# Editing an antibody against a DUF4258 domain-containing protein

The target, a DUF4258 domain-containing protein: MEHDEESIIKNTRFRAHALQRMFQRRIQKDAVYQILVSGEVLEEYPDDLPYPSRLIMGWHEGRPLHVVAAFDSAERKEIVITVYEPDPNKWDLGLRRRRR

The starting antibody Fv, numbered sequentially along each chain: VH: EVQLVESGGGLVQPGGSLRLSCAASGFSFEYYSIHWVRQAPGKGLEWVASIIAYFGSTYYADSVKGRFTISADTSKNTAYLQMNSLRAEDTAVYYCARFSFRRSGYLKSYWGQGTLVTVSS VL: DIQMTQSPSSLSASVGDRVTITCRASQSIYDNLAWYQQKPGKAPKLLIYSASTLESGVPSRFSGSRSGTDFTLTISSLQPEDFATYYCQQYLDFSPLTFGQGTKVEIK

A model of the two together, with the target as the first chain:
């Protein structure tokens, strides 16, 4: 199910570590929210605990960004675990696939 | 129904100022990116500025940085474009637009009917 | 910024002709491209999104395609109501959104 901007903003939480990374890397919250709404899911981690998570990619102000978010199905909330600009030494195919 | 209505256009002298309004209805304005896109007579579309009111995040085209300020009043569901130090090349129809993107690749776009700004002696 | 280079800037064609308009992105944008139609005195109208998907209510004579960073809008049989200016728009990066320069289609 896809959520619009309002739904995502009202139902998303950030881990403290994610906020620290965003501050250090000058990544704004609005970029992360837009990626949660319209970003491309690159990988899924269904066995992650306490909630399954996935890696989502998008672009903001010319920067490619990766967002790892878990979904709490009971509360119907997104939990942003981490945000980073992908390293081209670790990712290929336009920063969408891990290098082996 | 999503609607966007621009107002505030008119004739102004070079170096002057003008404030445009974009009144939004049919959605919770503050959570969506609202854009100004302009079109000079006989020319193409040029993105000018955008705002997400909830975050206070603002973005500007290089051609207007330092001269234009985008803002919002969430109690009125209205975005504003304050245009200062106006030049002849700012003459255009100014559109207010909302672009909603979805993970599935869907794009929905909503446009007002535009308001004409003429910068002339 | 992602630049969109659109061609031709204008063209003239007869009713029934096949018309092709192209856009090239300055970098890969995958399928994040839209096509708009704009008639004089009106706001742009969305025709195609995701490079090739028709917006609801758009006649099937319009189609879009992608090859790498090259995108094509095709009108298979031009109709009198298709007199308009057409724009491509990338939406891979929405800060800023960028448009092609436009193609004016004139009916002979």
């Amino acid at each position: 199910m896809e959520h619009d901007e309002e739904s995502i903003i009202k139902n998303t939480r950030f881990r403290a570590h994610a906020l620290q990374r965003m501050f250090q890397r000058r990544i704004q919250k609005d970029a992360v929210y837009q990626i949660l709404v319209s970003g491309e899911v690159l990988e899924e981690y269904p066995d992650d605990l306490p909630y399954p998570s996935r890696l989502i990619m998008g672009w903001h102000e010319g920067r490619p960004l990766h967002v790892v978010a878990a979904f709490d199905s009971a509360e119907r909330k997104e939990i942003v675990i981490t945000v980073y600009e992908p390293d081209p030494n670790k990712w290929d195919l336009g920063l969408r696939r891990r290098r082996r | 129904e999503v609607q966007l209505v621009e107002s505030g256009g008119g004739l102004v002298q070079p170096g002057g100022s003008l404030r445009l309004s974009c009144a939004a209805s049919g959605f919770s304005f503050e959570y969506y990116s609202i854009h100004w896109v302009r079109q000079a007579p006989g020319k193409g579309l040029e993105w000018v500025a955008s705002i997400i009111a909830y975050f206070g995040s603002t973005y500007y085209a290089d051609s207007v940085k330092g001269r234009f300020t985008i803002s919002a009043d969430t109690s009125k569901n209205t975005a504003y474009l304050q245009m200062n130090s106006l030049r002849a090349e700012d003459t255009a129809v100014y559109y207010c637009a909302r672009f909603s993107f979805r993970r599935s690749g869907y794009l929905k776009s909503y446009w007002g009917q535009g308001t004409l700004v003429t910068v002339s002696s | 910024d992602i630049q969109m280079t659109q061609s031709p800037s204008s063209l003239s064609a007869s009713v029934g002709d096949r018309v092709t308009i192209t856009c090239r992105a300055s970098q890969s944008i995958y399928d994040n491209l839209a096509w708009y139609q704009q008639k004089p005195g009106k706001a742009p109208k969305l025709l195609i999104y995701s490079a090739s998907t028709l917006e609801s209510g758009v006649p099937s004579r319009f189609s879009g395609s992608r090859s790498g960073t090259d995108f094509t809008l095709t009108i298979s049989s031009l109709q009198p109501e298709d007199f308009a200016t057409y724009y491509c728009q990338q939406y891979l990066d929405f800060s800023p959104l960028t448009f092609g320069q436009g193609t004016k289609v004139e009916i002979k």

Every structure and binding outcome here was a computer prediction, with no experiment behind it.

1. The first mutant combined heavy Y32H with light L92M. Heavy Y32, in CDR-H1, hydrogen-bonded to target D4 and lay against target E5 and E6, while light L92, in CDR-L3, rested on target W59. The pair was predicted to diminish binding sharply, and the starting design remained the baseline. The histidine kept only the D4 bond, and the methionine left W59 for target Q34 and S38. The whole pose shifted, making some new contacts but breaking others, including the salt bridge from heavy R102 to target E5. Either edit could have caused the shift.

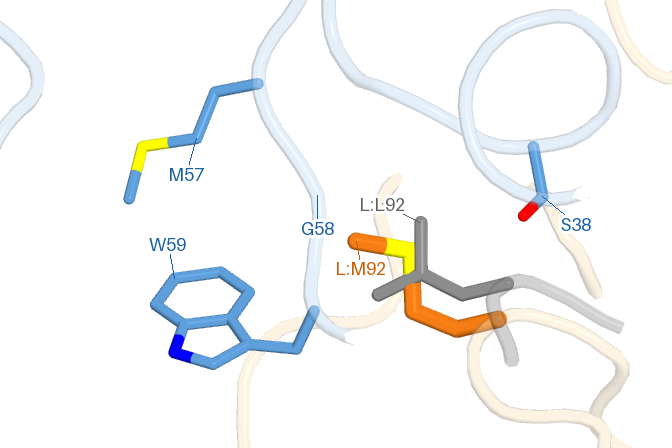
Light L92M near target S38 and W59, with the old binder overlaid on the new pose, the old side chain gray, the new one orange and target residues blue. Throughout, dashed lines are the polar contacts of just the one model drawn; the text goes by what most predictions agree on, which may be fewer bonds.

2. Next came heavy Y59R and light S95E. Heavy Y59, in CDR-H2, hydrogen-bonded to target Q28, D30 and H60 and leaned on H60 and E61. Light S95 shared a backbone hydrogen bond with that same E61. This mutant was less likely to bind, by the model, and was dropped. The arginine formed a salt bridge with E61 but lost Q28 and D30, and the glutamate gave up the backbone bond. The new charge pair apparently could not repay those losses.

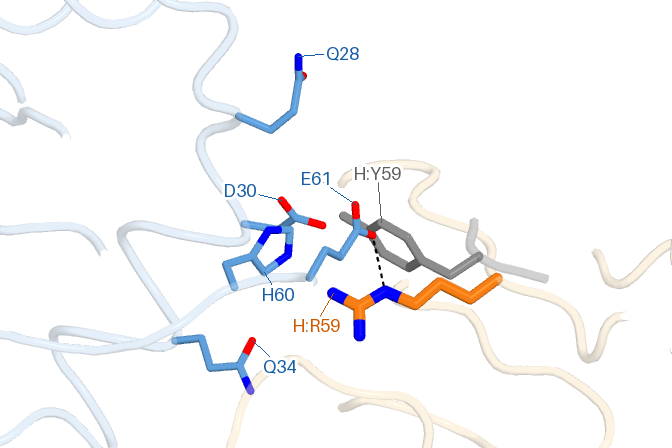
Heavy Y59R among target Q28, D30, H60 and E61.

3. Light Y30F and light F94Y removed a hydroxyl from one ring and added one to another. Light Y30, in CDR-L1, sat against target R96, and light F94 against target Q34. The exchange was computed to be favorable, and both edits entered the baseline. Both rings kept their partners, and the new tyrosine also hydrogen-bonded to target S38. That bond was a plausible source of the gain, though neither edit was tested alone.

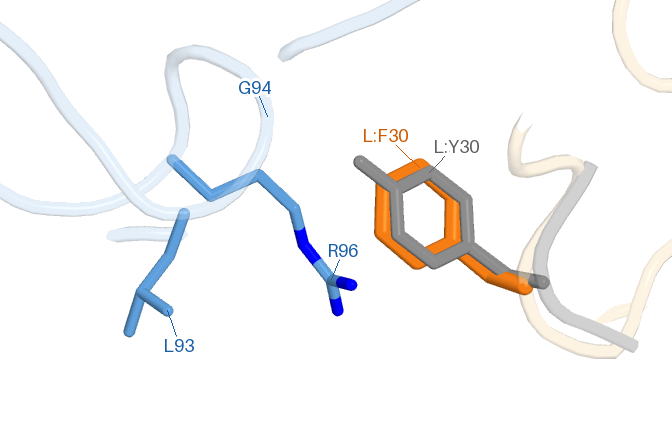
Light Y30F beside target L93, G94 and R96.

4. Heavy R103E reversed a charge in CDR-H3, where the arginine lay close to the similarly charged target R54. The edit was predicted to be very harmful and was discarded. The model could no longer place the antibody reliably. Although glutamate might have seemed a better neighbor for R54, the arginine had also reached target S38, V41 and the L36 backbone in the starting design. Its length and hydrogen-bond donors probably outweighed any repulsion.

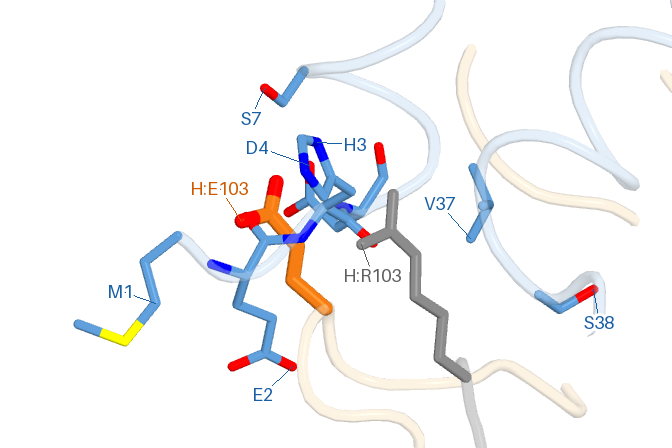
Heavy R103E overlaid on the earlier pose, near target E2, D4, V37 and S38.

5. Heavy S28D replaced a CDR-H1 serine that hydrogen-bonded to target E6. It was predicted to be harmless but no improvement, so the baseline kept serine. The bond gave way to a close pairing of negative charges, and the lack of a penalty suggested that this contact mattered little.

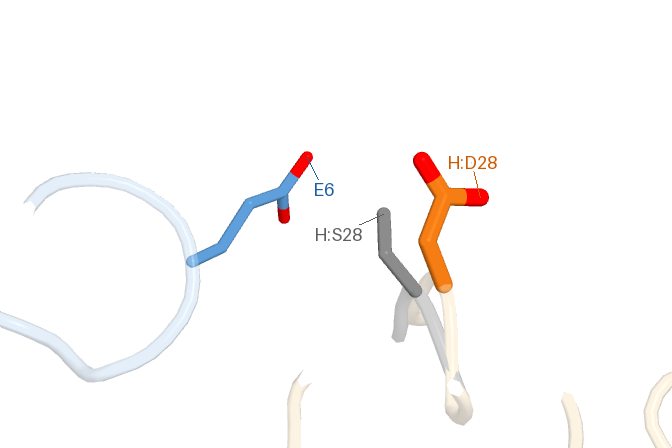
Heavy S28D next to target E6.

6. This mutant paired heavy S57L with light D93S. Heavy S57 hydrogen-bonded to target D30, while light D93 touched target W59 and E61 and bonded to the backbone of E61 and G62. Together the edits were computed to be strongly unfavorable, and neither was kept. Leucine met D30 with no way to hydrogen-bond, and the new serine only skimmed the aspartate's former partners. Heavy Y59 also lost target H60, and heavy S28 its bond to target E6. Losing polar anchors on both chains probably explained the drop.

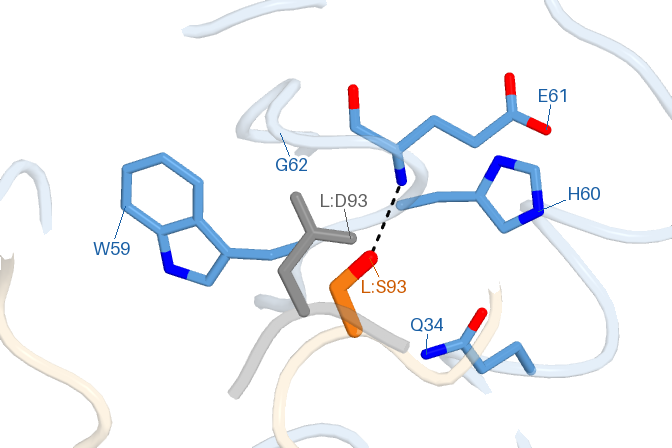
Light D93S facing target W59, H60, E61 and G62.

7. Heavy Y54V changed a CDR-H2 tyrosine that covered I9 on a target helix. By the model, the mutant was less likely to bind, leaving the baseline as it was. Valine hardly reached I9, and the heavy S28 bond to target E6 disappeared too. A hydrophobic side chain evidently also needed enough length to span this gap.

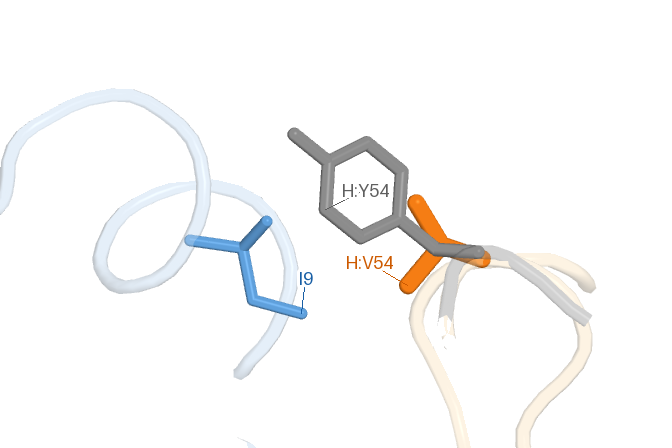
Heavy Y54V opposite target I9.

8. Heavy Y32H returned on its own, again replacing the tyrosine that bonded to target D4 and lay along E5 and E6. The edit was predicted to diminish binding and was set aside. This time histidine retained only the E5 contact, so the smaller ring seemed unable to cover the whole acidic stretch. The penalty was milder than in the first mutant, hinting that light L92M had added to the damage there.

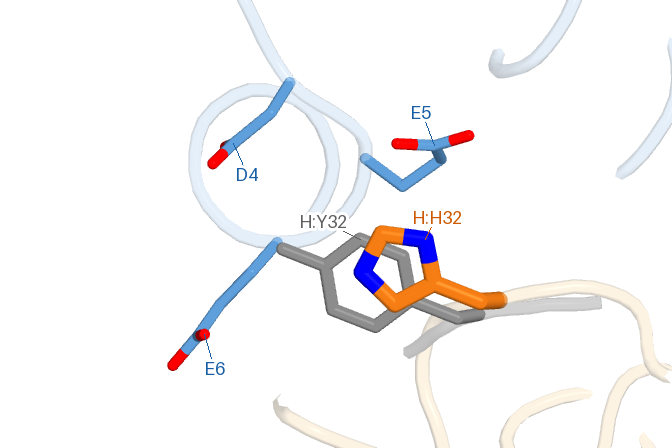
Heavy Y32H alongside target D4, E5 and E6.

9. Heavy R102A trimmed a CDR-H3 arginine that formed a salt bridge with target E5, touched target D4 and hydrogen-bonded to the backbone of target residue H3. The computed effect was highly unfavorable, and arginine stayed. Alanine touched only target E2, and the heavy S28 bond to target E6 was lost. Removing a long, positive side chain from such acidic surroundings was the likely cause.

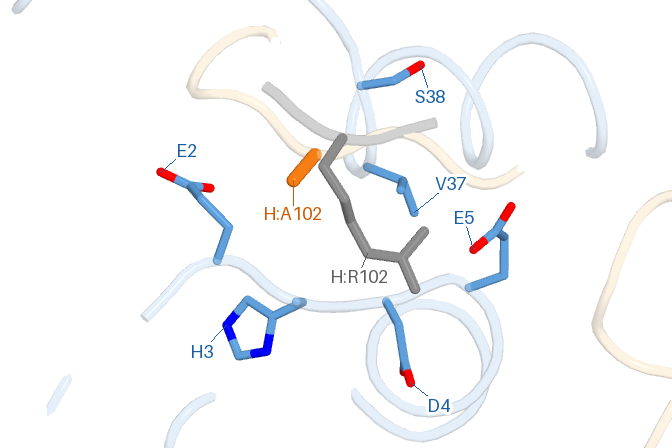
Heavy R102A near target E2, H3, D4 and E5.

10. Heavy Y31R and heavy F55Q exchanged aromatic rings for flexible polar side chains. Heavy Y31 lay across target E6, I9 and K10, and heavy F55 nestled among target I9, K29, D30 and Y33. The mutant was far less likely to bind, by the model, and went no further. No dependable pose emerged, so its contacts could not be read. Both rings had helped bury I9, and losing that cover may have been decisive, though the effects of the edits could not be separated.

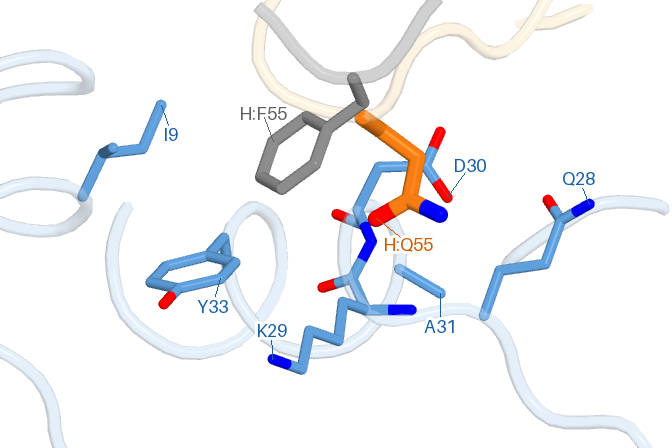
Heavy F55Q overlaid on the earlier pose, among target I9, K29, D30 and Y33.

11. Heavy R102K put lysine in place of the arginine that engaged target H3, D4 and E5. Predicted binding was essentially unchanged, and the baseline stood. Lysine gave up those contacts but formed a salt bridge with target E2, while light S95 settled against target E61. A positive charge seemed to matter more here than which glutamate it paired with.

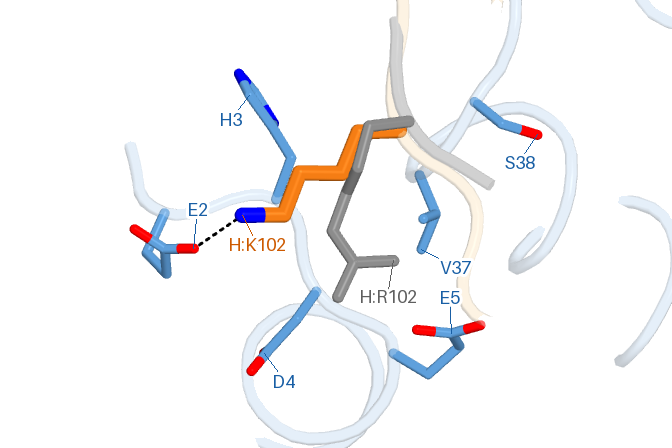
Heavy R102K near target E2, H3, D4 and E5.

12. Heavy R102S tried a small polar residue in place of the same arginine, the salt-bridge partner of target E5. This was predicted to be severely harmful, and it was not adopted. The model found no convincing arrangement for the complex. Taken with alanine and lysine, serine suggested that the position needed charge and reach, which a short hydroxyl could not supply.

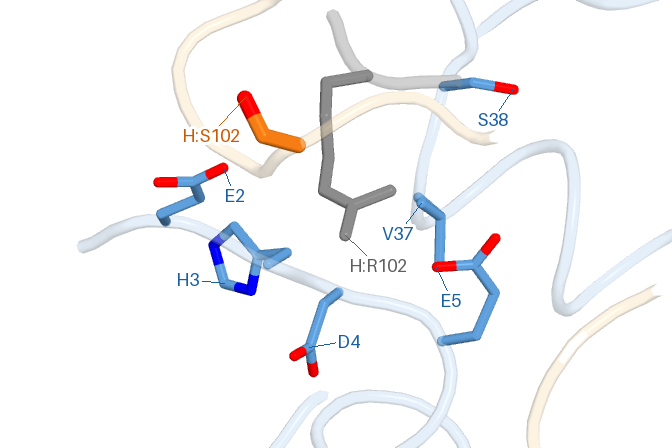
Heavy R102S overlaid on the earlier pose, near target E2, H3, D4 and E5.

13. Heavy Y31D came with heavy F99R. The tyrosine covered target E6, I9 and K10, whereas the phenylalanine, in CDR-H3, merely grazed target E5. Predicted binding diminished steeply, and both edits were dropped. The pose was too uncertain to interpret. Aspartate would have been a poor cover for I9 and a like-charged neighbor for E6, but the phenylalanine might also have been supporting its own loop.

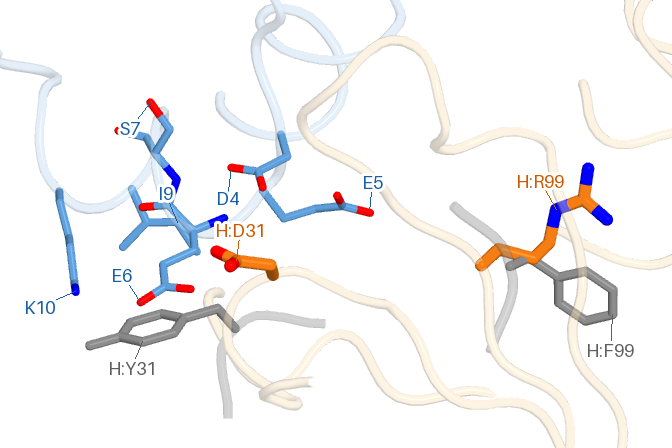
Heavy Y31D and heavy F99R overlaid on the earlier pose, near target E5, E6, I9 and K10.

14. Light Y94R revisited the CDR-L3 tyrosine that rested on target Q34 and hydrogen-bonded to target S38. The edit was predicted to boost binding and joined the baseline. Arginine made the same contacts, so they did not explain the gain. Its flexible stem and hydrogen-bonding tip may simply have fitted this helix better.

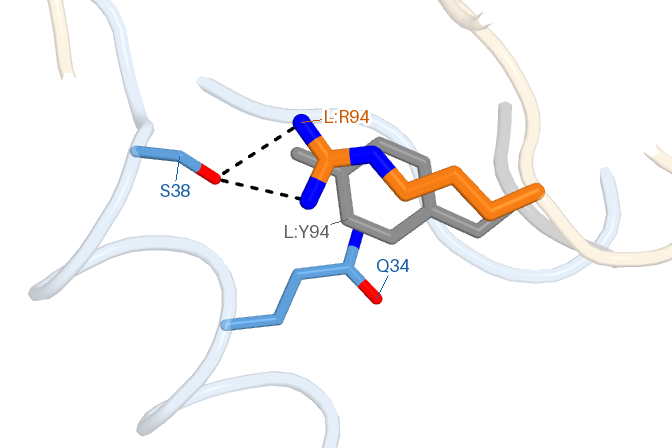
Light Y94R beside target Q34 and S38.

15. Light L92F and light R94L altered the leucine on target W59 and the arginine on target Q34 and S38. The combination was computed to be very unfavorable, so the baseline held. Phenylalanine touched target G58 as well as W59, while the new leucine kept Q34 but could not bond to S38. Elsewhere, light F30 and heavy F101 gained contacts, but heavy R103 lost target V41 and light D93 no longer lay against target E61. The missing hydrogen bond, the bulkier ring or both could have been responsible.

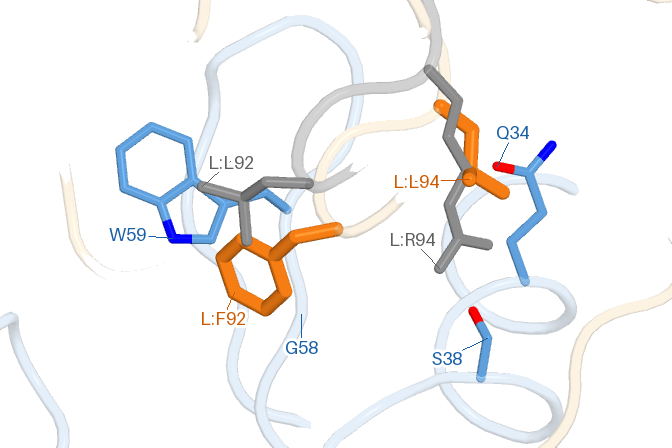
Light R94L and light L92F near target Q34, S38, G58 and W59.

16. Light S95P changed a CDR-L3 serine that by then only brushed target E61. It was predicted to be helpful and became part of the baseline. Proline sat against target H60 and E61 and restored the backbone hydrogen bond to E61. Light R94 added a backbone bond to target Q34, and light D93 traded its close contact with E61 for one with W59. Proline restricts the backbone, so it may have held the loop in a shape that suited the target.

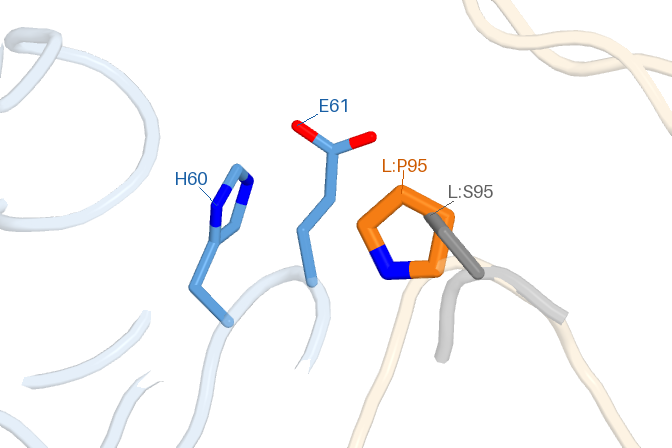
Light S95P beside target H60 and E61.

17. Heavy S28D was tried on the updated baseline, where the serine still bonded to target E6. Again the model found the mutant about as likely to bind, and serine was retained. Aspartate sat near the like-charged E6 without evident cost, reinforcing the impression of a tolerant position.

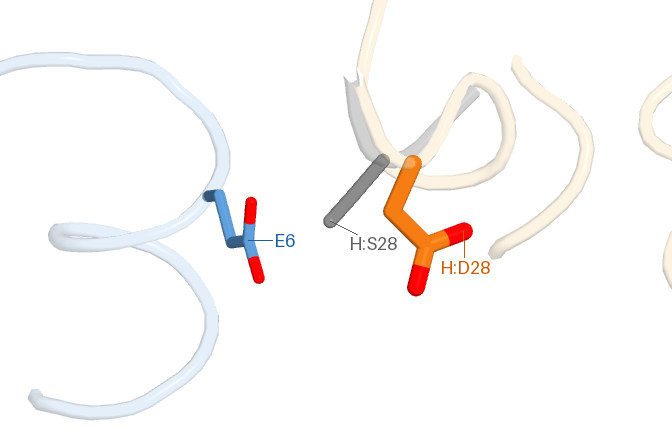
Heavy S28D next to target E6.

The best design overall carried light Y30F, F94R and S95P, with the heavy chain unchanged. It had a confidently modelled interface and was predicted to be far more likely to bind than the starting antibody.

Its sequence: VH: EVQLVESGGGLVQPGGSLRLSCAASGFSFEYYSIHWVRQAPGKGLEWVASIIAYFGSTYYADSVKGRFTISADTSKNTAYLQMNSLRAEDTAVYYCARFSFRRSGYLKSYWGQGTLVTVSS VL: DIQMTQSPSSLSASVGDRVTITCRASQSIFDNLAWYQQKPGKAPKLLIYSASTLESGVPSRFSGSRSGTDFTLTISSLQPEDFATYYCQQYLDRPPLTFGQGTKVEIK

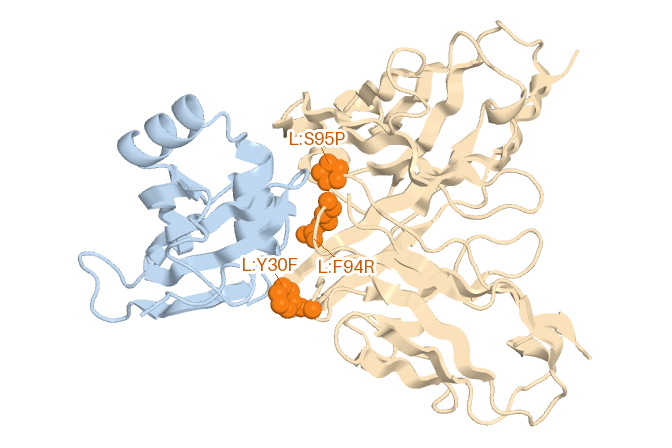
The final complex, with the target pale blue, the binder pale orange and the side chains that differ from the start as orange spheres.

On the heavy chain, the predictions favored arginine or lysine at 102 and tyrosine at 32 against the target's acidic N-terminal stretch, along with arginine at 103. They also favored keeping the aromatic Y31, Y54 and F55 around target I9, and the hydrogen-bonding S57 and Y59 at target D30, though of these only Y54 was tested alone. Heavy 28 accepted serine or aspartate.

On the light chain, the model preferred arginine at 94 against target Q34 and S38, and proline at 95 against target H60 and E61. The best design also kept L92 on target W59 and D93 on the target's E61–G62 backbone, with F30 on target R96. The changes to avoid, by these predictions, were shrinking the interface rings, removing the positive charges in CDR-H3, and trading established hydrogen bonds for hydrophobic bulk or a tempting charge pair.